FKBP1A is a small peptidyl-prolyl isomerase, well known for binding the drugs FK506 and rapamycin. The site here is a pocket lined with aromatic and aliphatic side chains, with loops and charged residues around its rim.

The target sequence: MGVQVETITEGDGRTFPKKGQTVVVHYVGSLENGKKFDSSRDRNKPFKFIIGRCEVIRGWEEGVAQMSVGQRARLTCSPDFAYGATGHPGIIPPNATLTFDVELLRLE

The starting binder, a nanobody: EVQLVESGGGVVQPGRSLRLSCAASGFTFSLYAMHWVRQAPGKGLEWIGNIYGDFPPYYNPSLKSLVTISRDDSTNTLYLQMNSLRAEDTAIYYCAREDLHAGRLYIVLDYWGKGTLVTVSS

Folding the sequences together gives this model.
């Protein structure tokens, strides 16, 4: 239940996102069966969001906050930390557990 | 520059079918979710459905039996097939691109076409 963060590549271990900062990441999102549903790497375009503003799912708010700059991690988000019963119509089914390969590139 | 241009609208009789097209340019079409939305005179926007990658199209439940969405990534074209048209289907029909990001909480449609008018009338 919640978000599990599993390190793939260590970050600097000291520079962590704080509420209100712009976070810049690359990610690959997959369904529980392994099917990729989105990738910033495929688009060659990093994604930016302001942490603490509820712009992203709860699993990212809490999971990315545990990452230091340079870290690449696998985030496993339970449905209530992802899109819940609503899902993302046409893409993510209701009550889906999602896995994200996230690399924290920098803070701005 | 991102451009979406709808076509295929016009005046049609009730009971007939119509296929709308949306020509896309300025982005890698195959990587994006695409939506159809309509607006009847004096009404708000009504979402019709979306199509993304190799996922099946998904439809507004109230319109599911009346519409079919498809796409041709080789020609960068999105389609809306509408059947058994009724006067209440009179609307401006828009195609829109979703700014899809896996972690984002809300659906964002960042680029829209100018729309194509469909008038269902005898």
């Amino acid at each position: 239940m919640g978000v599990q963060v599993e390190t793939i590549t260590e970050g600097d271990g000291r520079t962590f996102p704080k509420k209100g900062q712009t976070v810049v990441v690359h990610y690959v999102g997959s369904l529980e069966n392994g099917k990729k549903f989105d990738s910033s790497r495929d688009r060659n375009k990093p994604f930016k969001f302001i942490i603490g503003r509820c712009e992203v799912i709860r699993g990212w708010e809490e999971g990315v906050a545990q990452m230091s700059v340079g870290q690449r991690a696998r985030l496993t988000c339970s449905p209530d930390f992802a899109y819940g019963a609503t899902g993302h119509p046409g893409i993510i089914p209701p009550n889906a557990t999602l896995t994200f390969d996230v690399e924290l590139l920098r803070l701005e | 520059e991102v451009q979406l241009v709808e076509s295929g609208g016009g005046v049609v009789q009730p009971g007939r079918s119509l296929r709308l097209s949306c020509a896309a340019s300025g982005f890698t079409f195959s990587l994006y979710a695409m939506h159809w939305v309509r607006q009847a005179p004096g009404k708000g926007l009504e979402w019709i459905g979306n199509i993304y990658g190799d996922f099946p199209p998904y439809y507004n439940p109230s319109l599911k039996s009346l519409v079919t969405i498809s796409r041709d990534d080789s020609t960068n074209t999105l389609y809306l097939q509408m059947n058994s048209l009724r006067a209440e289907d009179t609307a401006i029909y828009y195609c829109a691109r979703e700014d899809l990001h896996a972690g984002r909480l809300y659906i964002v449609l960042d680029y829209w076409g100018k729309g194509t008018l469909v008038t269902v009338s005898s």

Target residues Y27, F37, F47, V56, I57, W60, Y83 and F100 shape the pocket. The nanobody reaches in with its CDR3 loop, while CDR1 and CDR2 meet the rim. Numbering is sequential along each chain and follows no antibody scheme. Every structure and binding verdict here is computed, not measured.

## Y52R, L105Y and Y106F

What happens with Y52R, L105Y and Y106F together? The binder's Y52 touches target F37 and I91, its L105 lies against target V56 and I57, and its Y106 grazes target C54.

This candidate is a far poorer predicted binder. It has no reliable pose, so contacts cannot tell us which mutation is responsible.

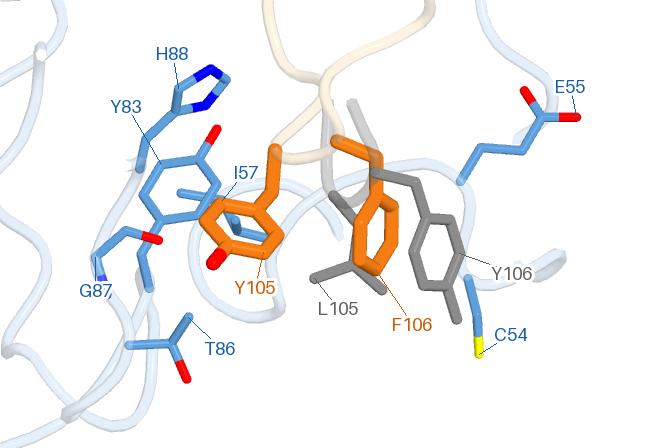
L105Y and Y106F are overlaid on the earlier pose near target C54, E55 and Y83, with old side chains gray, new ones orange and target residues blue. Throughout, dashed lines are the polar contacts of just the one model drawn; the text goes by what most predictions agree on, which may be fewer bonds.

## A102G

What does A102G do? The alanine's backbone hydrogen-bonds to target Y27, D38 and Y83, and the residue nestles against target Y27, F37, D38 and F100.

The predicted effect is positive, and A102G is carried forward. Glycine gives up the packing but keeps those bonds, and binder H101 gains a backbone bond to target D38. Removing the methyl probably lets the loop settle more comfortably.

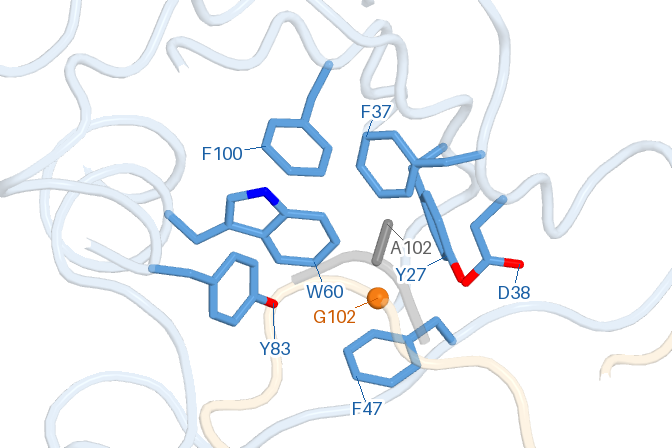
A102G is shown among target Y27, F37, D38 and Y83.

## Y58M, L100H and L105Q

How do Y58M, L100H and L105Q fare? The tyrosine rests on target P89 and G90, binder L100 on target S40, R43 and K45, and binder L105 on target E55 through I57.

They make a poorer predicted binder. Methionine keeps the tyrosine's partners and glutamine adds bonds to the target backbone, but histidine retains only target R43. Binder G102 also loses its bond to target Y83, so a shifted loop may be the cost.

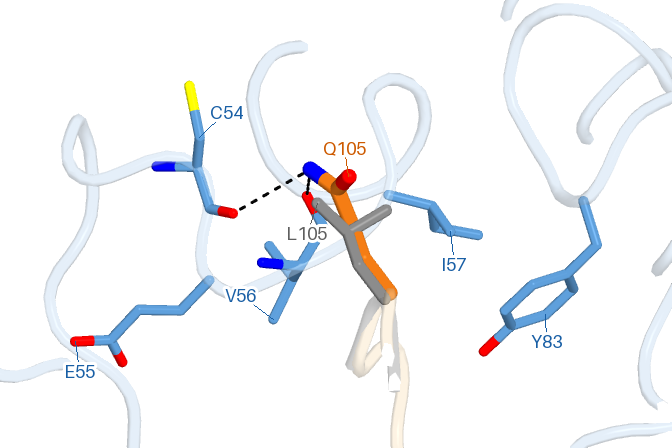
L105Q appears beside target C54, E55, V56 and I57.

## L31N

What about L31N, at a CDR1 leucine that leans on target D42 and R43?

The predicted effect is negative. Asparagine forms hydrogen bonds with both residues, but on an exposed rim, where water competes, these may be worth less than the lost packing.

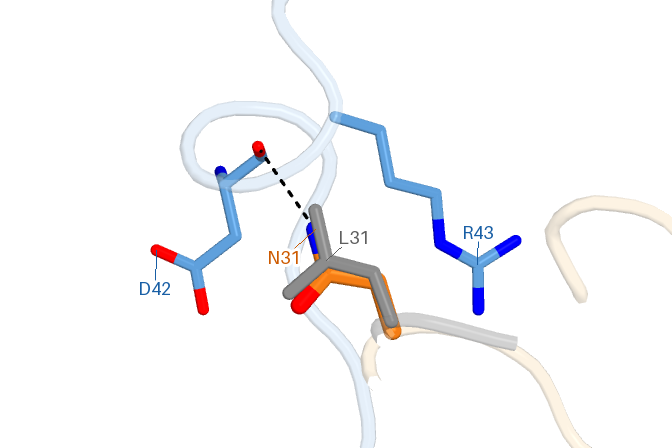
L31N sits next to target D42 and R43.

## F55A and I107L

How does the design respond to F55A and I107L? The phenylalanine covers target L31, K35, F37 and I91, and the isoleucine touches target H88.

It becomes a poorer predicted binder. Leucine preserves the isoleucine's contact, whereas alanine only brushes target G90. The missing ring is the likelier cause, though this pair does not isolate it.

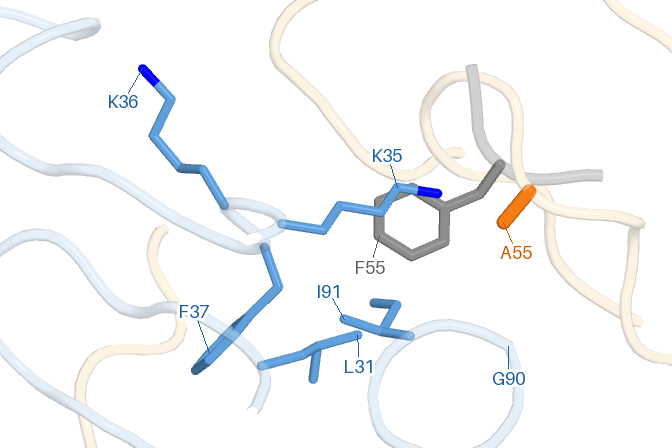
F55A is shown with target L31, K35, F37 and I91.

## Y52F, G102L and G103A

What follows from Y52F, G102L and G103A? The tyrosine hydrogen-bonds to the backbone of target F37, while the glycines' backbones bond to target Y27, D38, Y83 and I57.

The predicted effect is strongly negative. Leucine reaches target H88, I91 and I92, and alanine meets target W60, but the bonds to target F37 and Y27 disappear. Extra bulk plausibly displaces the loop tip.

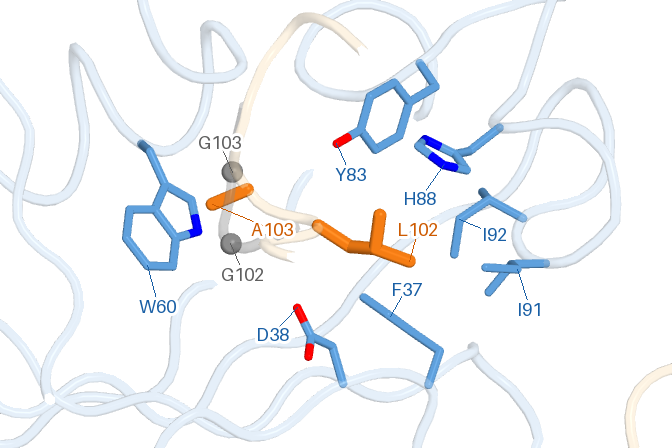
G102L and G103A appear among target F37, D38, W60 and H88.

## L31I and Y58V

Where do L31I and Y58V lead? The leucine contacts target D42 and R43, and the tyrosine lies over target P89 and G90.

The result is a poorer predicted binder. Isoleucine keeps target R43 but loses D42, and binder F55 slips off target I91. Valine retains the tyrosine's partners, though it may cover a proline less well than a ring does.

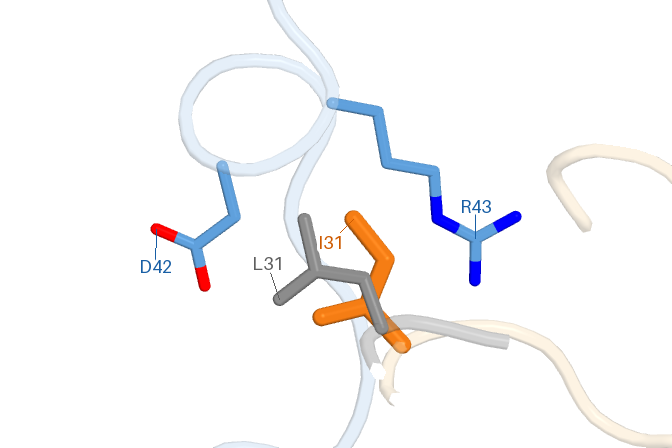
L31I lies beside target D42 and R43.

## L31G and G102L

What if L31G is paired with G102L? The existing leucine touches target D42 and R43, and the existing glycine bonds to target Y27, D38 and Y83.

This is a much poorer predicted binder. Binder residues 31 and 32 let go of target R43, and L102 gains packing but loses the bond to target Y83. The rim and pocket may both be weakened.

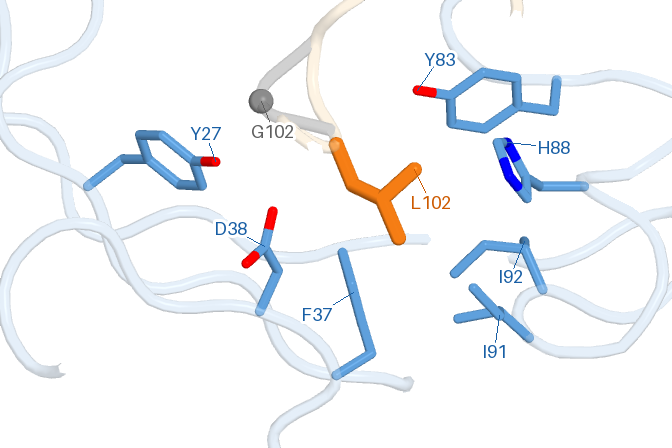
G102L is drawn with target Y27, F37, D38 and I91.

## Y52F and H101N

What do Y52F and H101N change? The tyrosine bonds to target F37's backbone, while the histidine bonds to target Y83 and rests against Y83 and H88.

The predicted effect is roughly neutral, and neither mutation is kept. Phenylalanine still touches target F37 and I91, and asparagine preserves the histidine's hydrogen bonds. The tyrosine hydroxyl and histidine ring seem dispensable in this setting.

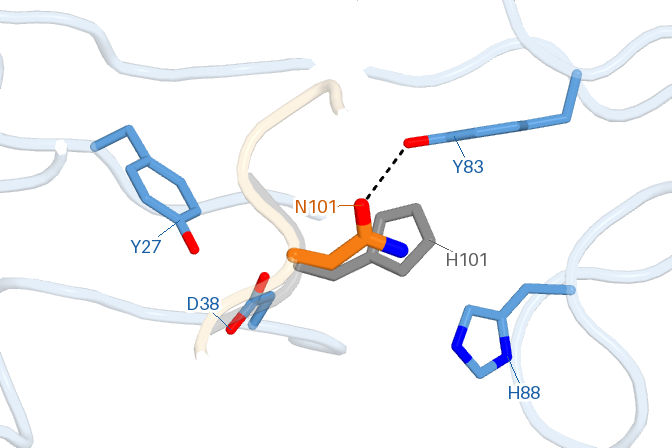
H101N is shown near target D38, Y83 and H88.

## L31G and G102R

How does L31G fare alongside G102R? The leucine again starts against target D42 and R43, and the glycine is bonded to target Y27, D38 and Y83.

A far poorer predicted binder results, with no dependable pose to inspect. Arginine may be too large and charged for the loop tip, though the loss of leucine could contribute.

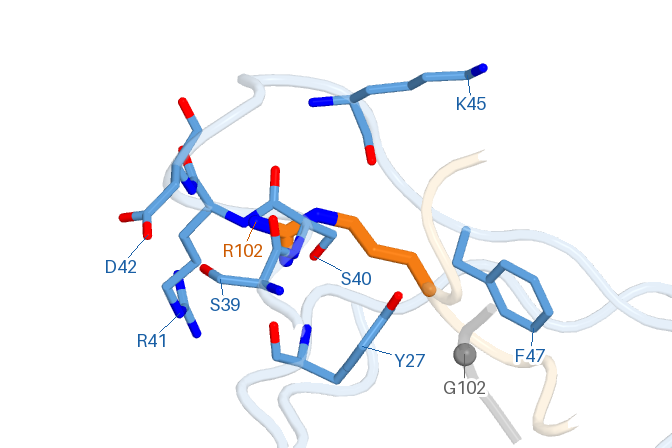
G102R is overlaid on the earlier pose near target Y27, S40 and F47.

## D99K and L100E

What comes of D99K and L100E? The aspartate forms a salt bridge with target K45, and the leucine touches target S40, R43 and K45.

Their predicted effect is negative. Glutamate pairs with target R43, but lysine finds no lasting partner and binder G102 loses its bond to target Y83. The new salt bridge apparently does not cover the losses.

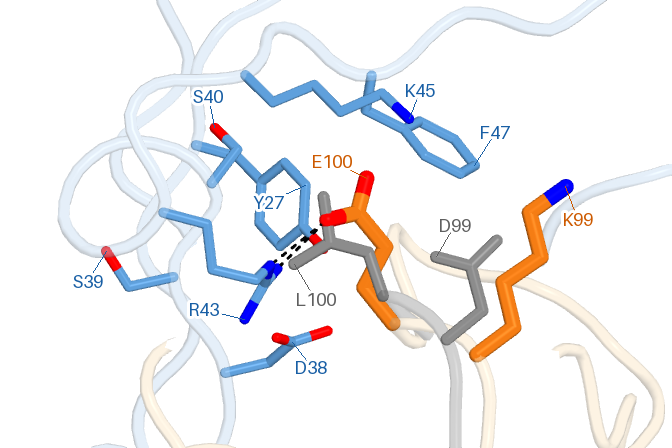
D99K and L100E appear with target R43, K45 and F47.

## L100G and L105R

What happens with L100G and L105R? The first leucine lies on target S40, R43 and K45, and the second runs along target E55 through I57.

The candidate is a better predicted binder and becomes the best design so far. Glycine makes little contact, while arginine keeps the backbone pairing with target E55 and adds bonds to the backbone of target C54 and V56. These may help, but glutamine made them too in a poorer candidate, so arginine's charge or glycine's flexibility could also matter.

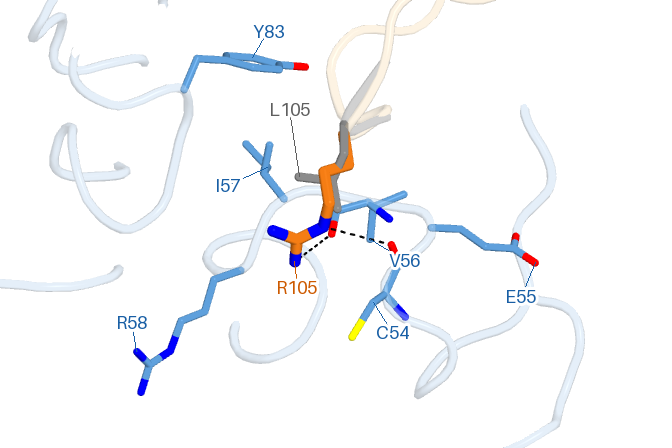
L105R is shown alongside target C54, E55 and V56.

## G100L and G102L

How do G100L and G102L play out? The first glycine skims target Y27, D38 and R43, and the second bonds to target Y27, D38 and Y83.

The predicted effect is negative. Both leucines find packing, but binder residue 102 loses its bond to target Y83, and binder H101 its bond to target D38. This again suggests crowding at the tip.

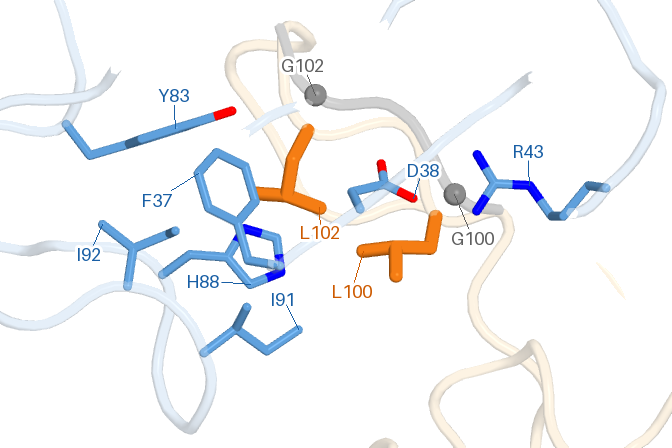
G100L and G102L sit among target F37, D38, R43 and H88.

## N50S and D54E

What about N50S and D54E in CDR2? The asparagine bonds to target P89's backbone, and the aspartate forms a salt bridge with target K35.

Together they give a poorer predicted binder. Neither replacement holds a steady contact, which suggests that these polar interactions depend on side-chain length.

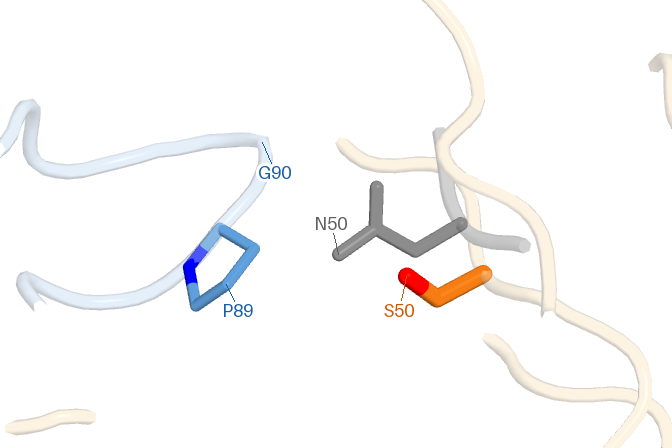
N50S is drawn beside target P89 and G90.

## G53R, G100F and R104Y

Where do G53R, G100F and R104Y take the design? Neither glycine makes firm contact, while the arginine touches target F47 and bonds through its backbone to target Y83.

The predicted effect is positive, and all three are carried forward. Binder R53 forms a salt bridge with target D38, despite sitting near the like-charged target R43. Binder F100 fits against target F37, D38, H88 and I91, and binder Y104 adds contact with target E55. Together these gains probably outweigh CDR1's lost contacts with target D42 and R43.

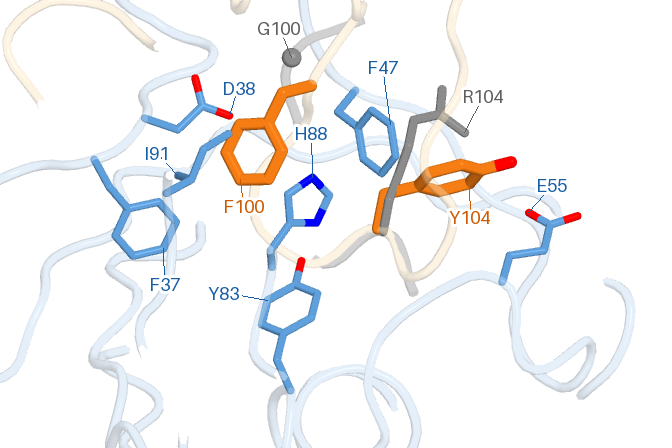
G100F and R104Y appear with target F37, F47, E55 and H88.

## G103A

What does G103A do to a glycine whose backbone bonds to target I57 and Y83?

It yields a poorer predicted binder. Alanine touches target I57, W60 and F100 but loses the bond to target Y83, and binder Y106 loses its bond to target C54. Even a methyl seems enough to disturb the loop's fit.

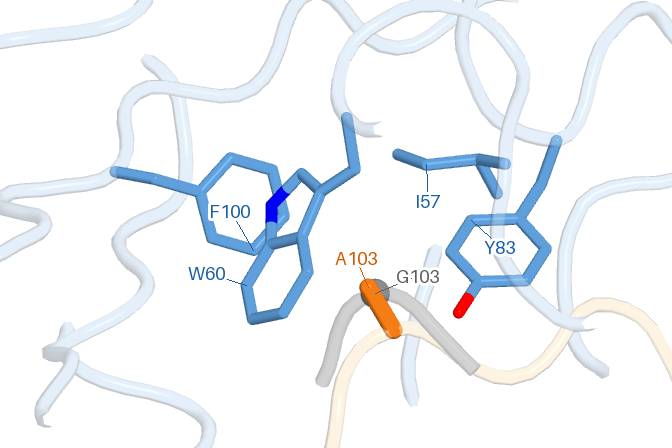
G103A is shown among target I57, W60, Y83 and F100.

## Y52K and G103R

How do Y52K and G103R fare? The tyrosine bonds to target F37 and touches target I91, and the glycine bonds to target I57 and Y83.

The predicted effect is strongly negative. Lysine keeps the tyrosine's contacts, while arginine pushes among target Y27, F47, V56 and W60, and the salt bridges to target D38 and K35 vanish. Burying a charge in this oily pocket is a likely penalty.

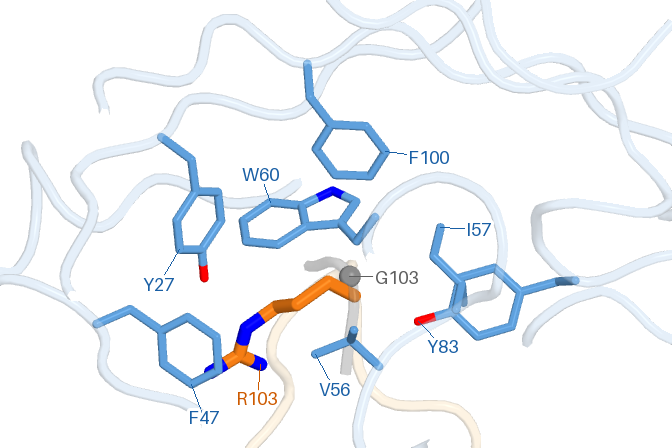
G103R is drawn with target Y27, F47, V56 and W60.

## The resulting design

The best design overall carries G53R, L100F, A102G, R104Y and L105R, and is a far better predicted binder than the start.

Its sequence: EVQLVESGGGVVQPGRSLRLSCAASGFTFSLYAMHWVRQAPGKGLEWIGNIYRDFPPYYNPSLKSLVTISRDDSTNTLYLQMNSLRAEDTAIYYCAREDFHGGYRYIVLDYWGKGTLVTVSS

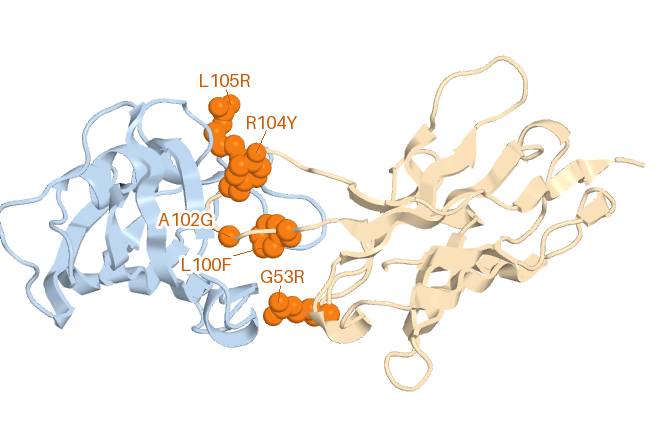
The whole final complex shows the target in pale blue and the binder in pale orange, with side chains that differ from the start as orange spheres.

The predictions favor a slim CDR3 tip, with glycines at binder positions 102 and 103 offering their backbone to target Y27, D38, I57 and Y83. Larger side chains suit the flanks: aromatics at binder positions 100 and 104, and arginine at 105 along target C54 through I57, although each arrived with other mutations.

In CDR2, they favor rings at binder positions 55 and 58, asparagine at 50 for target P89's backbone, and arginine at 53 and aspartate at 54 to pair with target D38 and K35. This evidence also comes from combined mutations.

They disfavor bulk or charge at the loop tip, trimming the CDR2 rings, and changing the reach of its polar side chains. At the tip in particular, added packing is predicted to be a poor trade for backbone hydrogen bonds.